Our target was an efflux RND transporter periplasmic adaptor subunit from Weeksellaceae, possibly a single domain of it, with this sequence: MVVKAYFDNPSQNRKSNDKIIIPLKYVLLDYPDKRFVWIADKNNKVQRKEVNLGQLLGNDVEILGGLQIGDRIITDGYQNINPGSKVTVIN

The starting design was an 89-residue minibinder: SMRLLPSRFLDLTIMVQRNDVDEAVMKQLLSAYALFDESPDDKKKILDAVSDSIKAVEKAIKKNGVHMDKFFRRVLNDVKKALKEEKNN

Predicted starting complex, target first:
Amino acid sequence: MVVKAYFDNPSQNRKSNDKIIIPLKYVLLDYPDKRFVWIADKNNKVQRKEVNLGQLLGNDVEILGGLQIGDRIITDGYQNINPGSKVTVIN
Amino acid sequence: SMRLLPSRFLDLTIMVQRNDVDEAVMKQLLSAYALFDESPDDKKKILDAVSDSIKAVEKAIKKNGVHMDKFFRRVLNDVKKALKEEKNN
Repeated sequence: MVVKAYFDNPSQNRKSNDKIIIPLKYVLLDYPDKRFVWIADKNNKVQRKEVNLGQLLGNDVEILGGLQIGDRIITDGYQNINPGSKVTVIN
Repeated sequence: SMRLLPSRFLDLTIMVQRNDVDEAVMKQLLSAYALFDESPDDKKKILDAVSDSIKAVEKAIKKNGVHMDKFFRRVLNDVKKALKEEKNN
């Protein structure tokens, strides 16, 4: 399965307190009141990450929890994926 | 002070984007959501903008023939309920 991913490349000048800000369009809603993203792990397997959202900054949203620096967010091709699915990531 | 309303409105914003309801309505939702942070003390301005945005969403759903499944309908109803509760405070 082929997917596209967004890689948040935050500044390395902000260590343990680096903010993660992603386009809101990549956030999915899992009812009830569960917001999540799909990520590809280092083995190109799909992981579901529940996220805590902060402020909107224009078209972007602050992630207060649930993502780590370097997580690759699946932005396209996710309609038929499940946790643990093997994917081919293209940019 | 409006704890539930911002969260419910954000969920509506996510669903409108996910379902490709209308690009102009999406921009309206983002502008209205910004008011919670930009003008936190102007309750009337916030509630009016949220109300107008909900109406715009519903109108766009009808006009564009957007399929609204049970989940989307619940998200929409929850934001309406939260709005009504804030207007009654």

Let's look at the site first. The target offered hydrophobic side chains at Leu24, Leu29, Leu53 and Leu56, and an aromatic ring at Tyr31, in a loop. Among them lay the positive charges of Lys25 and Arg35 and the negative charge of Asp33. The binder laid its first helix across this surface, with its Asp11 forming a salt bridge to target Arg35. Its second helix reached target Leu56, and its fourth met target Leu29 and Tyr31.

All the structures and binding outcomes here were computed, with no affinity measurements behind them. Each variant carried one mutation in the binder and was compared with the best design up to that point, which I'll call the reference.

## Ser7Trp

Ser7Trp, in the first helix, was predicted to bind worse than the starting design, which remained the reference. Serine had hydrogen-bonded to target Arg35 through both its backbone and its side chain. Tryptophan gave up those bonds and leaned against target Arg35 and Leu53, while binder Arg8 ended up near the like charge of Arg35. The added bulk was probably a poor trade for the polar contacts.

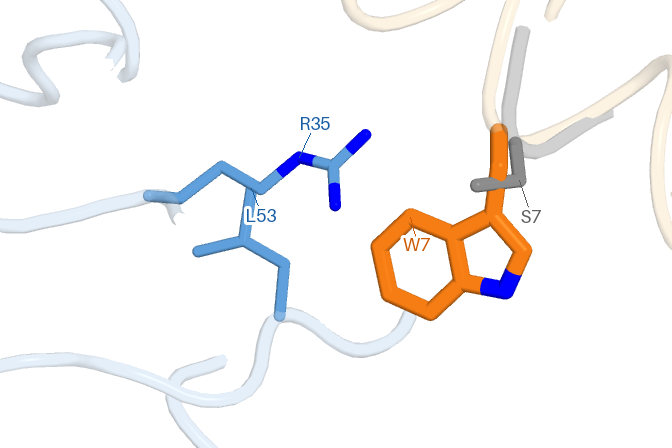
Ser7Trp beside target Arg35 and Leu53, with the old side chain in gray, the new one in orange and target residues in blue. These views use one predicted model apiece and draw its polar contacts as dashes; the text counts only contacts that most of the models share.

## Phe71Trp

In the fourth helix, Phe71Trp left predicted binding about the same and was not kept. Phenylalanine had rested against target Leu29 and Tyr31, whereas the larger ring held on to Tyr31 alone. Contacts appeared along the first helix, including binder Leu10 against target Arg35, but they brought no net gain.

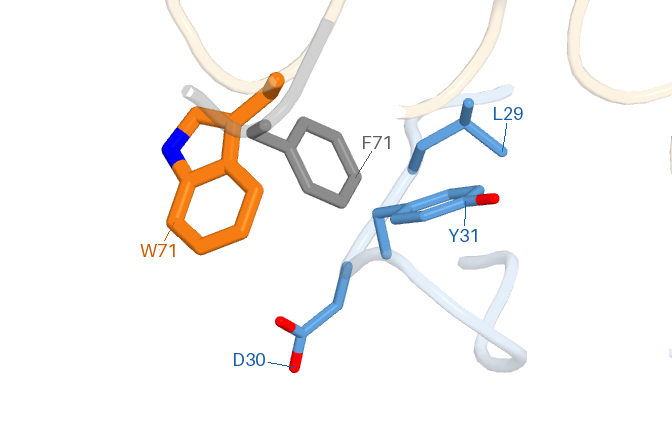
Phe71Trp with target Leu29, Asp30 and Tyr31.

## Pro6Lys

Pro6Lys, early in the first helix, came out ahead in the prediction and became the reference. Neither residue made a lasting contact with the target, but the neighbours shifted. Binder Arg8 exchanged its salt bridge to target Asp33 for a hydrogen bond to the backbone of target Pro32. Binder Leu10 met target Arg35, and binder Asp11 settled against target Tyr31 and no longer sat near the like charge of Asp33.

Some of these contacts had also appeared with Phe71Trp, without benefit, so they are an incomplete explanation. Proline restricts the backbone, and replacing it may have let the helix sit more comfortably.

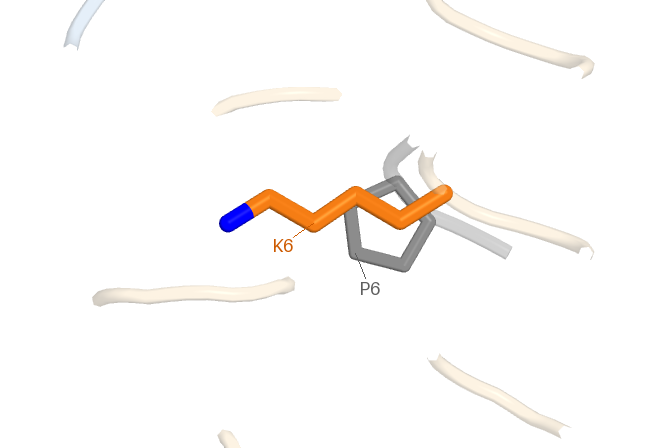
Pro6Lys, with no target residue near enough to be drawn.

## Arg18Pro

Further along that helix, Arg18Pro was predicted to bind more weakly than the new reference and was dropped. Arginine had hydrogen-bonded to target Tyr78 and to the backbone of target Lys25, while proline made no consistent contact. The losses spread, too: binder Leu10 left target Leu56, and binder Ile14 left target Leu24. Proline lacks the amide hydrogen that a helix uses for its own bonding, so a disturbed helix may have mattered as much as the missing arginine.

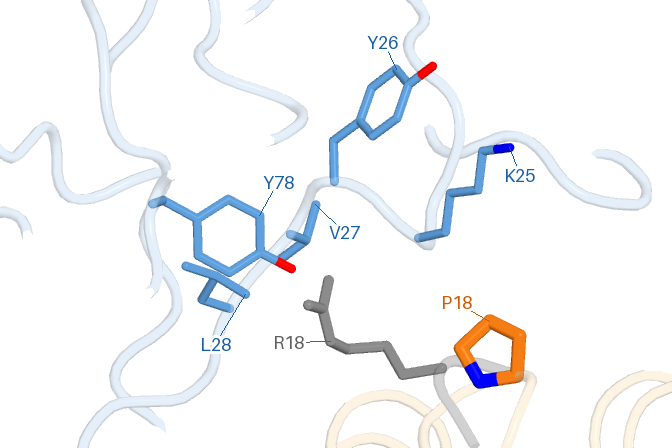
Arg18Pro with target Lys25, Tyr26, Val27, Leu28 and Tyr78.

## Met15Ala

The Met15Ala variant came out behind in the prediction, so methionine stayed. From the first helix, its long, flexible side chain had reached target Leu29, and alanine fell short. Binder Gln17 also lost a hydrogen bond to target Asn59. The simplest reading is that covering Leu29 from this position made a useful hydrophobic contribution.

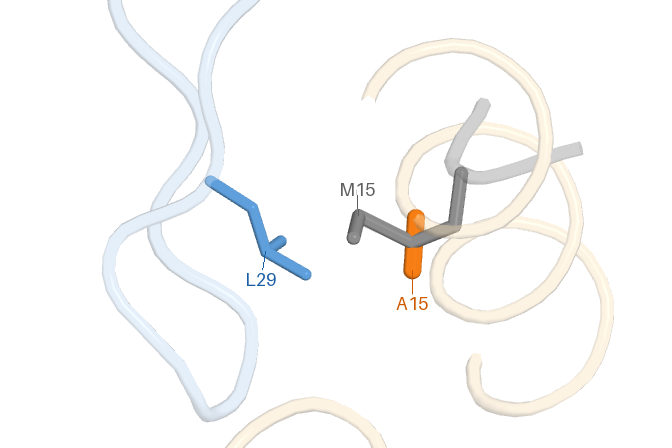
Met15Ala next to target Leu29.

## Ser7Asp

With Ser7Asp, predicted binding was essentially unchanged, and the reference stood. Aspartate preserved the hydrogen bond from the binder's backbone to target Arg35 and turned the side-chain bond into a salt bridge. Why did that not help? Binder Arg8 came close to the same positive charge, and binder Ile14 lost touch with target Leu29, which may have cancelled any gain.

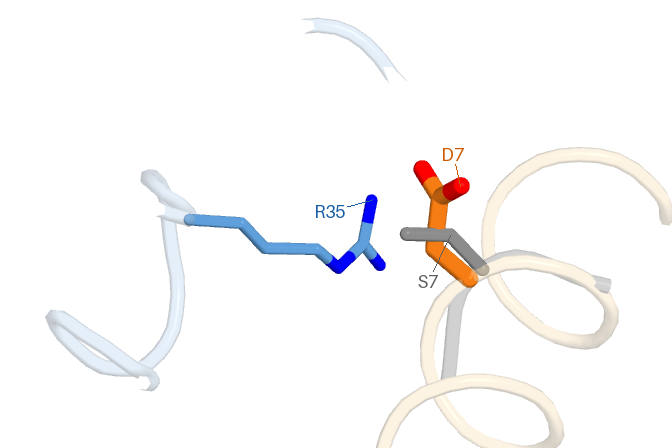
Ser7Asp alongside target Arg35.

## Arg8Phe

Arg8Phe, one residue along, was predicted to bind far worse and was set aside. Arginine had lain against target Tyr31 and donated a hydrogen bond to the backbone of target Pro32. Phenylalanine only grazed them, and its ring could offer no such bond. Binder Asp11 also ended up near the negative charge of target Asp33. This loop seemed to suit a long, positive hydrogen-bond donor much better than a rigid hydrophobic ring.

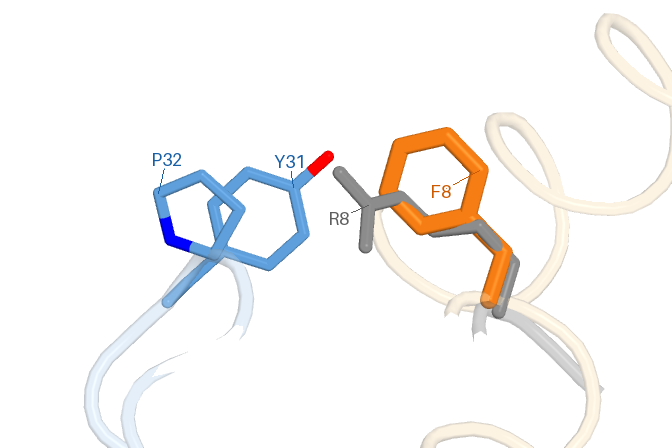
Arg8Phe with target Tyr31 and Pro32.

## Gln17Ala

Gln17Ala, also in the first helix, was predicted to bind more tightly, and it joined Pro6Lys in the reference. Glutamine had touched target Leu24 and Lys25 and hydrogen-bonded to target Asn59 and the Lys25 backbone. Alanine kept only the packing against Lys25, so the contacts alone do not explain the gain. Alanine favors a helix, and glutamine's bonds may not have repaid the cost of immobilizing a polar side chain and stripping away its water.

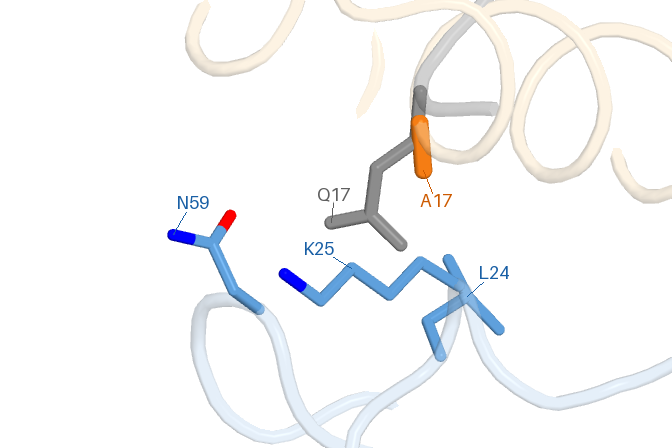
Gln17Ala among target Leu24, Lys25 and Asn59.

## Ser7Gln

Against this updated reference, Ser7Gln came out level in the prediction and was not carried forward. Like serine, glutamine hydrogen-bonded to target Arg35 through backbone and side chain, although binder Arg8 again drew near that arginine. Position 7 apparently had room for a longer polar residue that preserved the bonding.

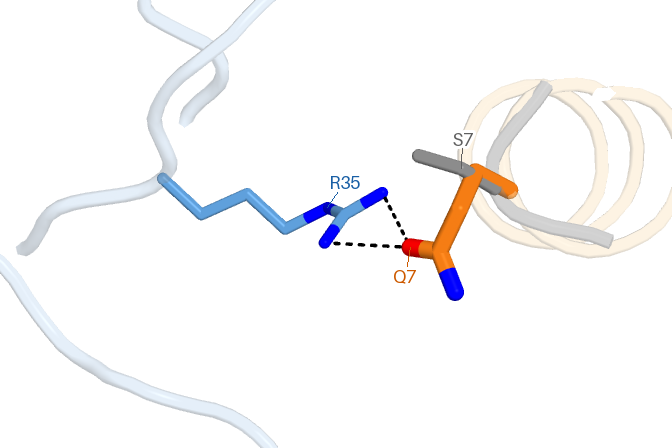
Ser7Gln beside target Arg35.

## Leu10Ala

Leu10Ala came out far behind in the prediction, and leucine was retained. From its place in the first helix, it had nestled against target Arg35 and Leu56. Alanine made only glancing contact with Arg35 and did not reach Leu56. No other contacts changed, which suggests that the large penalty came from losing the leucine's own packing.

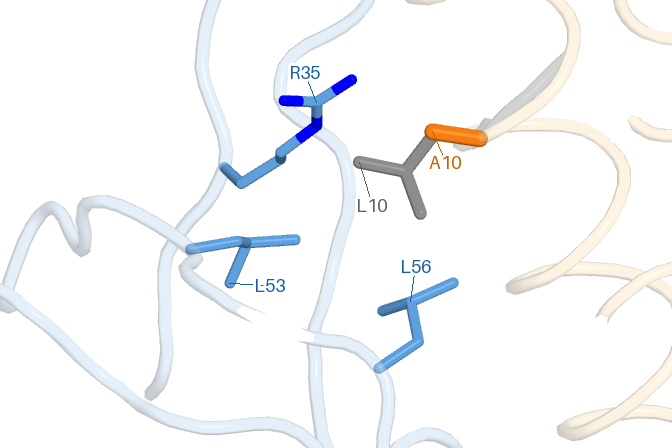
Leu10Ala with target Arg35, Leu53 and Leu56.

## Leu76Ile

Over in the fourth helix, Leu76Ile made no appreciable difference to predicted binding and was left out. Neither side chain engaged the target in any sustained way. That result fitted an exchange of similar hydrophobic residues away from the contact surface.

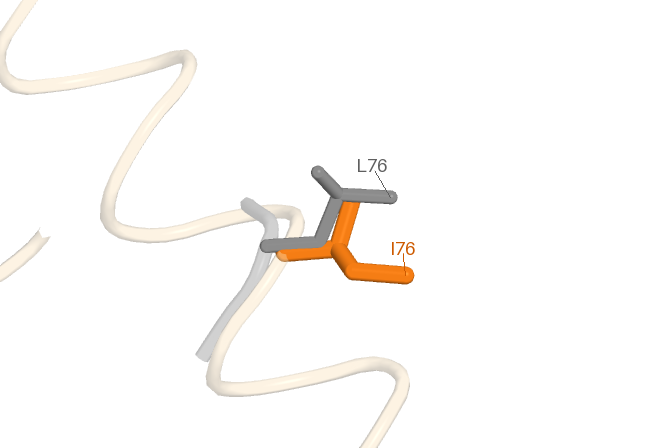
Leu76Ile, with no target residue close enough to show.

## Arg74Lys

Arg74Lys, in the same helix, was predicted to bind about as well as the reference, which kept its arginine. Both residues rested against target Tyr31. Each has a long aliphatic stem ending in a positive charge, and either seemed adequate beside that ring.

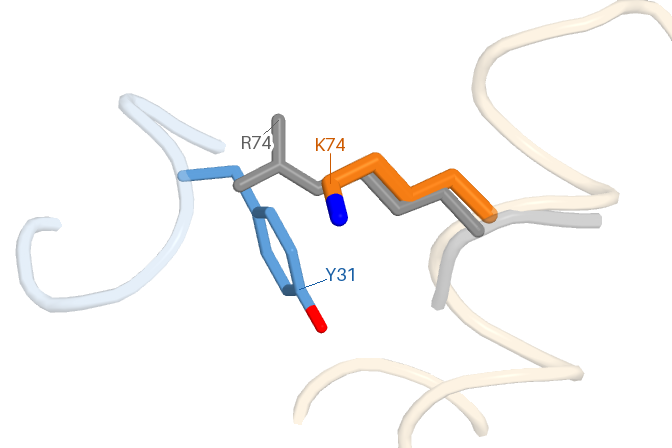
Arg74Lys next to target Tyr31.

## Met26Phe

In the second helix, Met26Phe finished about even in the prediction and was not adopted. Methionine had only brushed target Leu24 and Asn59. Phenylalanine made fuller contact with both, and binder Lys27 gained a hydrogen bond to Asn59. However, binder Leu30 came away from target Gly58, so a gain on one turn of the helix may have been offset on the next.

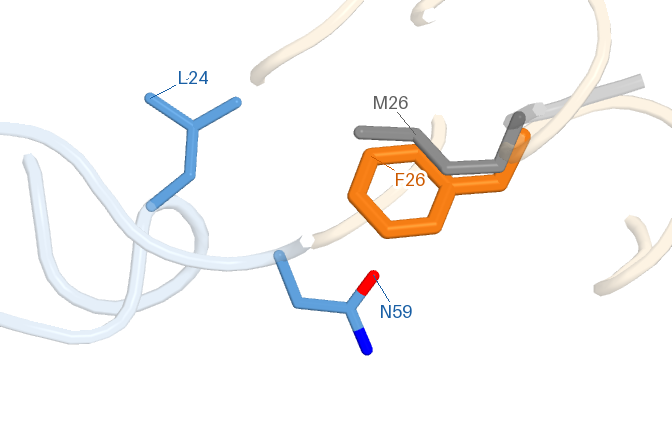
Met26Phe with target Leu24 and Asn59.

## Phe71Arg

Predicted binding held steady with Phe71Arg, and the reference was unchanged. Arginine stayed against target Tyr31 and replaced the ring's packing against target Leu29 with a hydrogen bond to that residue's backbone. An aromatic side chain did not appear to be required here.

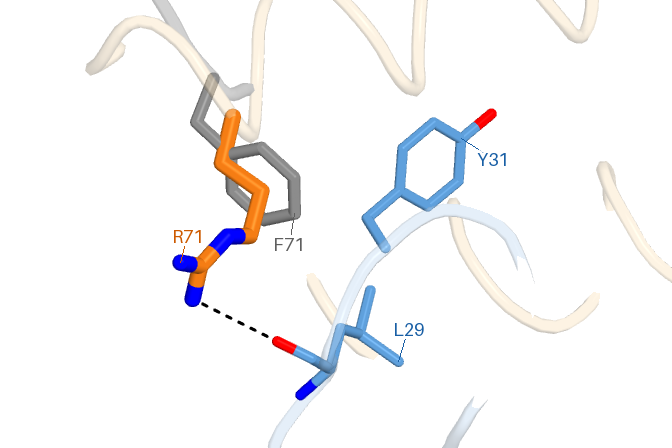
Phe71Arg alongside target Leu29 and Tyr31.

## Leu10Glu

Leu10Glu was predicted to bind more weakly and was discarded. Where leucine had pressed against target Arg35 and Leu56, glutamate formed a salt bridge with Arg35 and lost Leu56. Binder Arg8 also moved near the positive charge of Arg35. The salt bridge may explain why the penalty was milder than with alanine, but it apparently could not replace the hydrophobic fit.

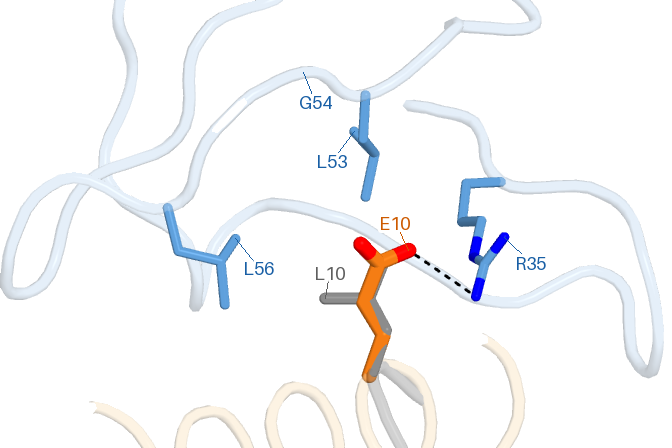
Leu10Glu with target Arg35, Leu53, Gly54 and Leu56.

## Phe71Ile

The Phe71Ile variant came out neither ahead nor behind in the prediction, so phenylalanine remained. Isoleucine maintained the contact with target Tyr31 and let go of target Leu29. Meanwhile, binder Arg8 gained a hydrogen bond to Tyr31, and binder Arg18 met target Leu28. As with tryptophan, reaching Leu29 from position 71 seemed dispensable.

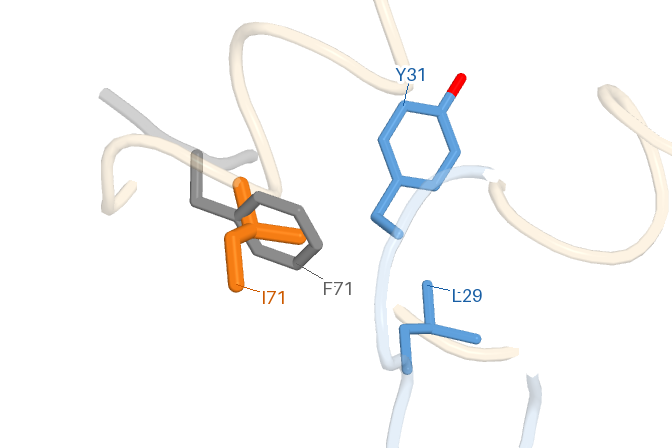
Phe71Ile beside target Leu29 and Tyr31.

## Leu10Trp

Leu10Trp was predicted to bind far more weakly and was not taken forward. Leucine had fitted against target Arg35 and Leu56, but the tryptophan variant could not be placed reliably on the target, so I have no new contacts to describe. The large ring may have been too bulky for the space, though that is only an inference.

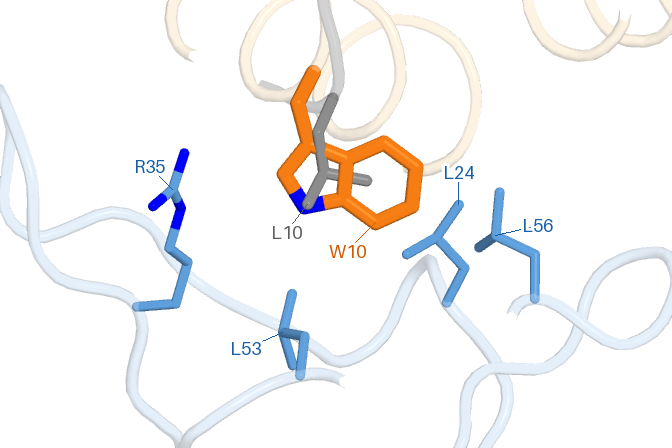
Leu10Trp with target Leu24, Arg35, Leu53 and Leu56.

## Phe71Glu

Phe71Glu left the prediction roughly where it was and did not replace the reference. Glutamate scarcely reached target Leu29 and Tyr31, which phenylalanine had covered. Binder Arg18 also lost its hydrogen bonds to target Tyr78 and the Lys25 backbone. The contacts do not explain why these losses cost so little, but the result hints that Arg18Pro had suffered from more than missing hydrogen bonds.

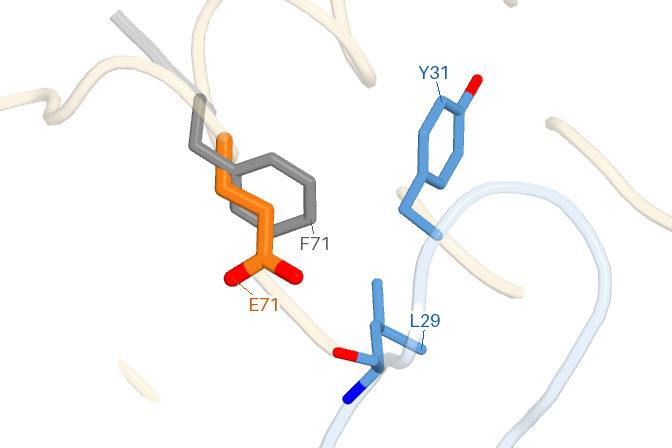
Phe71Glu near target Leu29 and Tyr31.

## The best design and what the target wanted

The best design carried Pro6Lys and Gln17Ala and was predicted to bind far better than the start, with a confidently modelled interface. Here is its sequence: SMRLLKSRFLDLTIMVARNDVDEAVMKQLLSAYALFDESPDDKKKILDAVSDSIKAVEKAIKKNGVHMDKFFRRVLNDVKKALKEEKNN

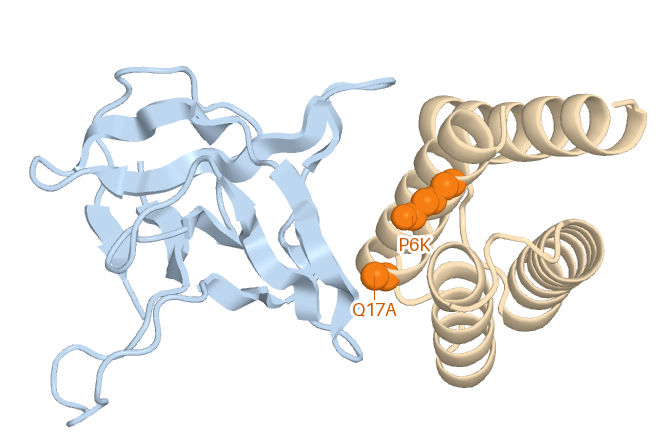
The whole final complex, with the target in pale blue, the binder in pale orange and the side chains changed by Pro6Lys and Gln17Ala as orange spheres.

So what did the predictions favor? The binder's first helix carried most of the interface, and it needed hydrophobic side chains of a fitting size. Its Leu10, against target Arg35 and Leu56, did better than a smaller, a larger or an acidic replacement, and its Met15 reached target Leu29 where alanine could not. Binder Ile14 lay against target Leu24, Val27 and Leu29, and binder Asp11 paired with target Arg35, although neither was varied.

Around those residues, the predictions favored arginine at binder position 8, which in the final model lay against target Tyr31 and again formed a salt bridge with target Asp33. Binder position 7 accepted serine, aspartate or glutamine, all able to bond with target Arg35. Lysine did better than proline at position 6, and alanine better than glutamine at 17, perhaps because both suit a helix.

The binder's other helices were more forgiving where they were tested. Position 71 accepted aromatic, aliphatic and charged residues, and the swaps at 26, 74 and 76 changed little. The things to avoid, as far as predicted binding went, all lay in the first helix: proline at 6 or 18, an aromatic ring at 7 or 8, a side chain trimmed to alanine at 15, and giving up the leucine at 10, even for a salt bridge.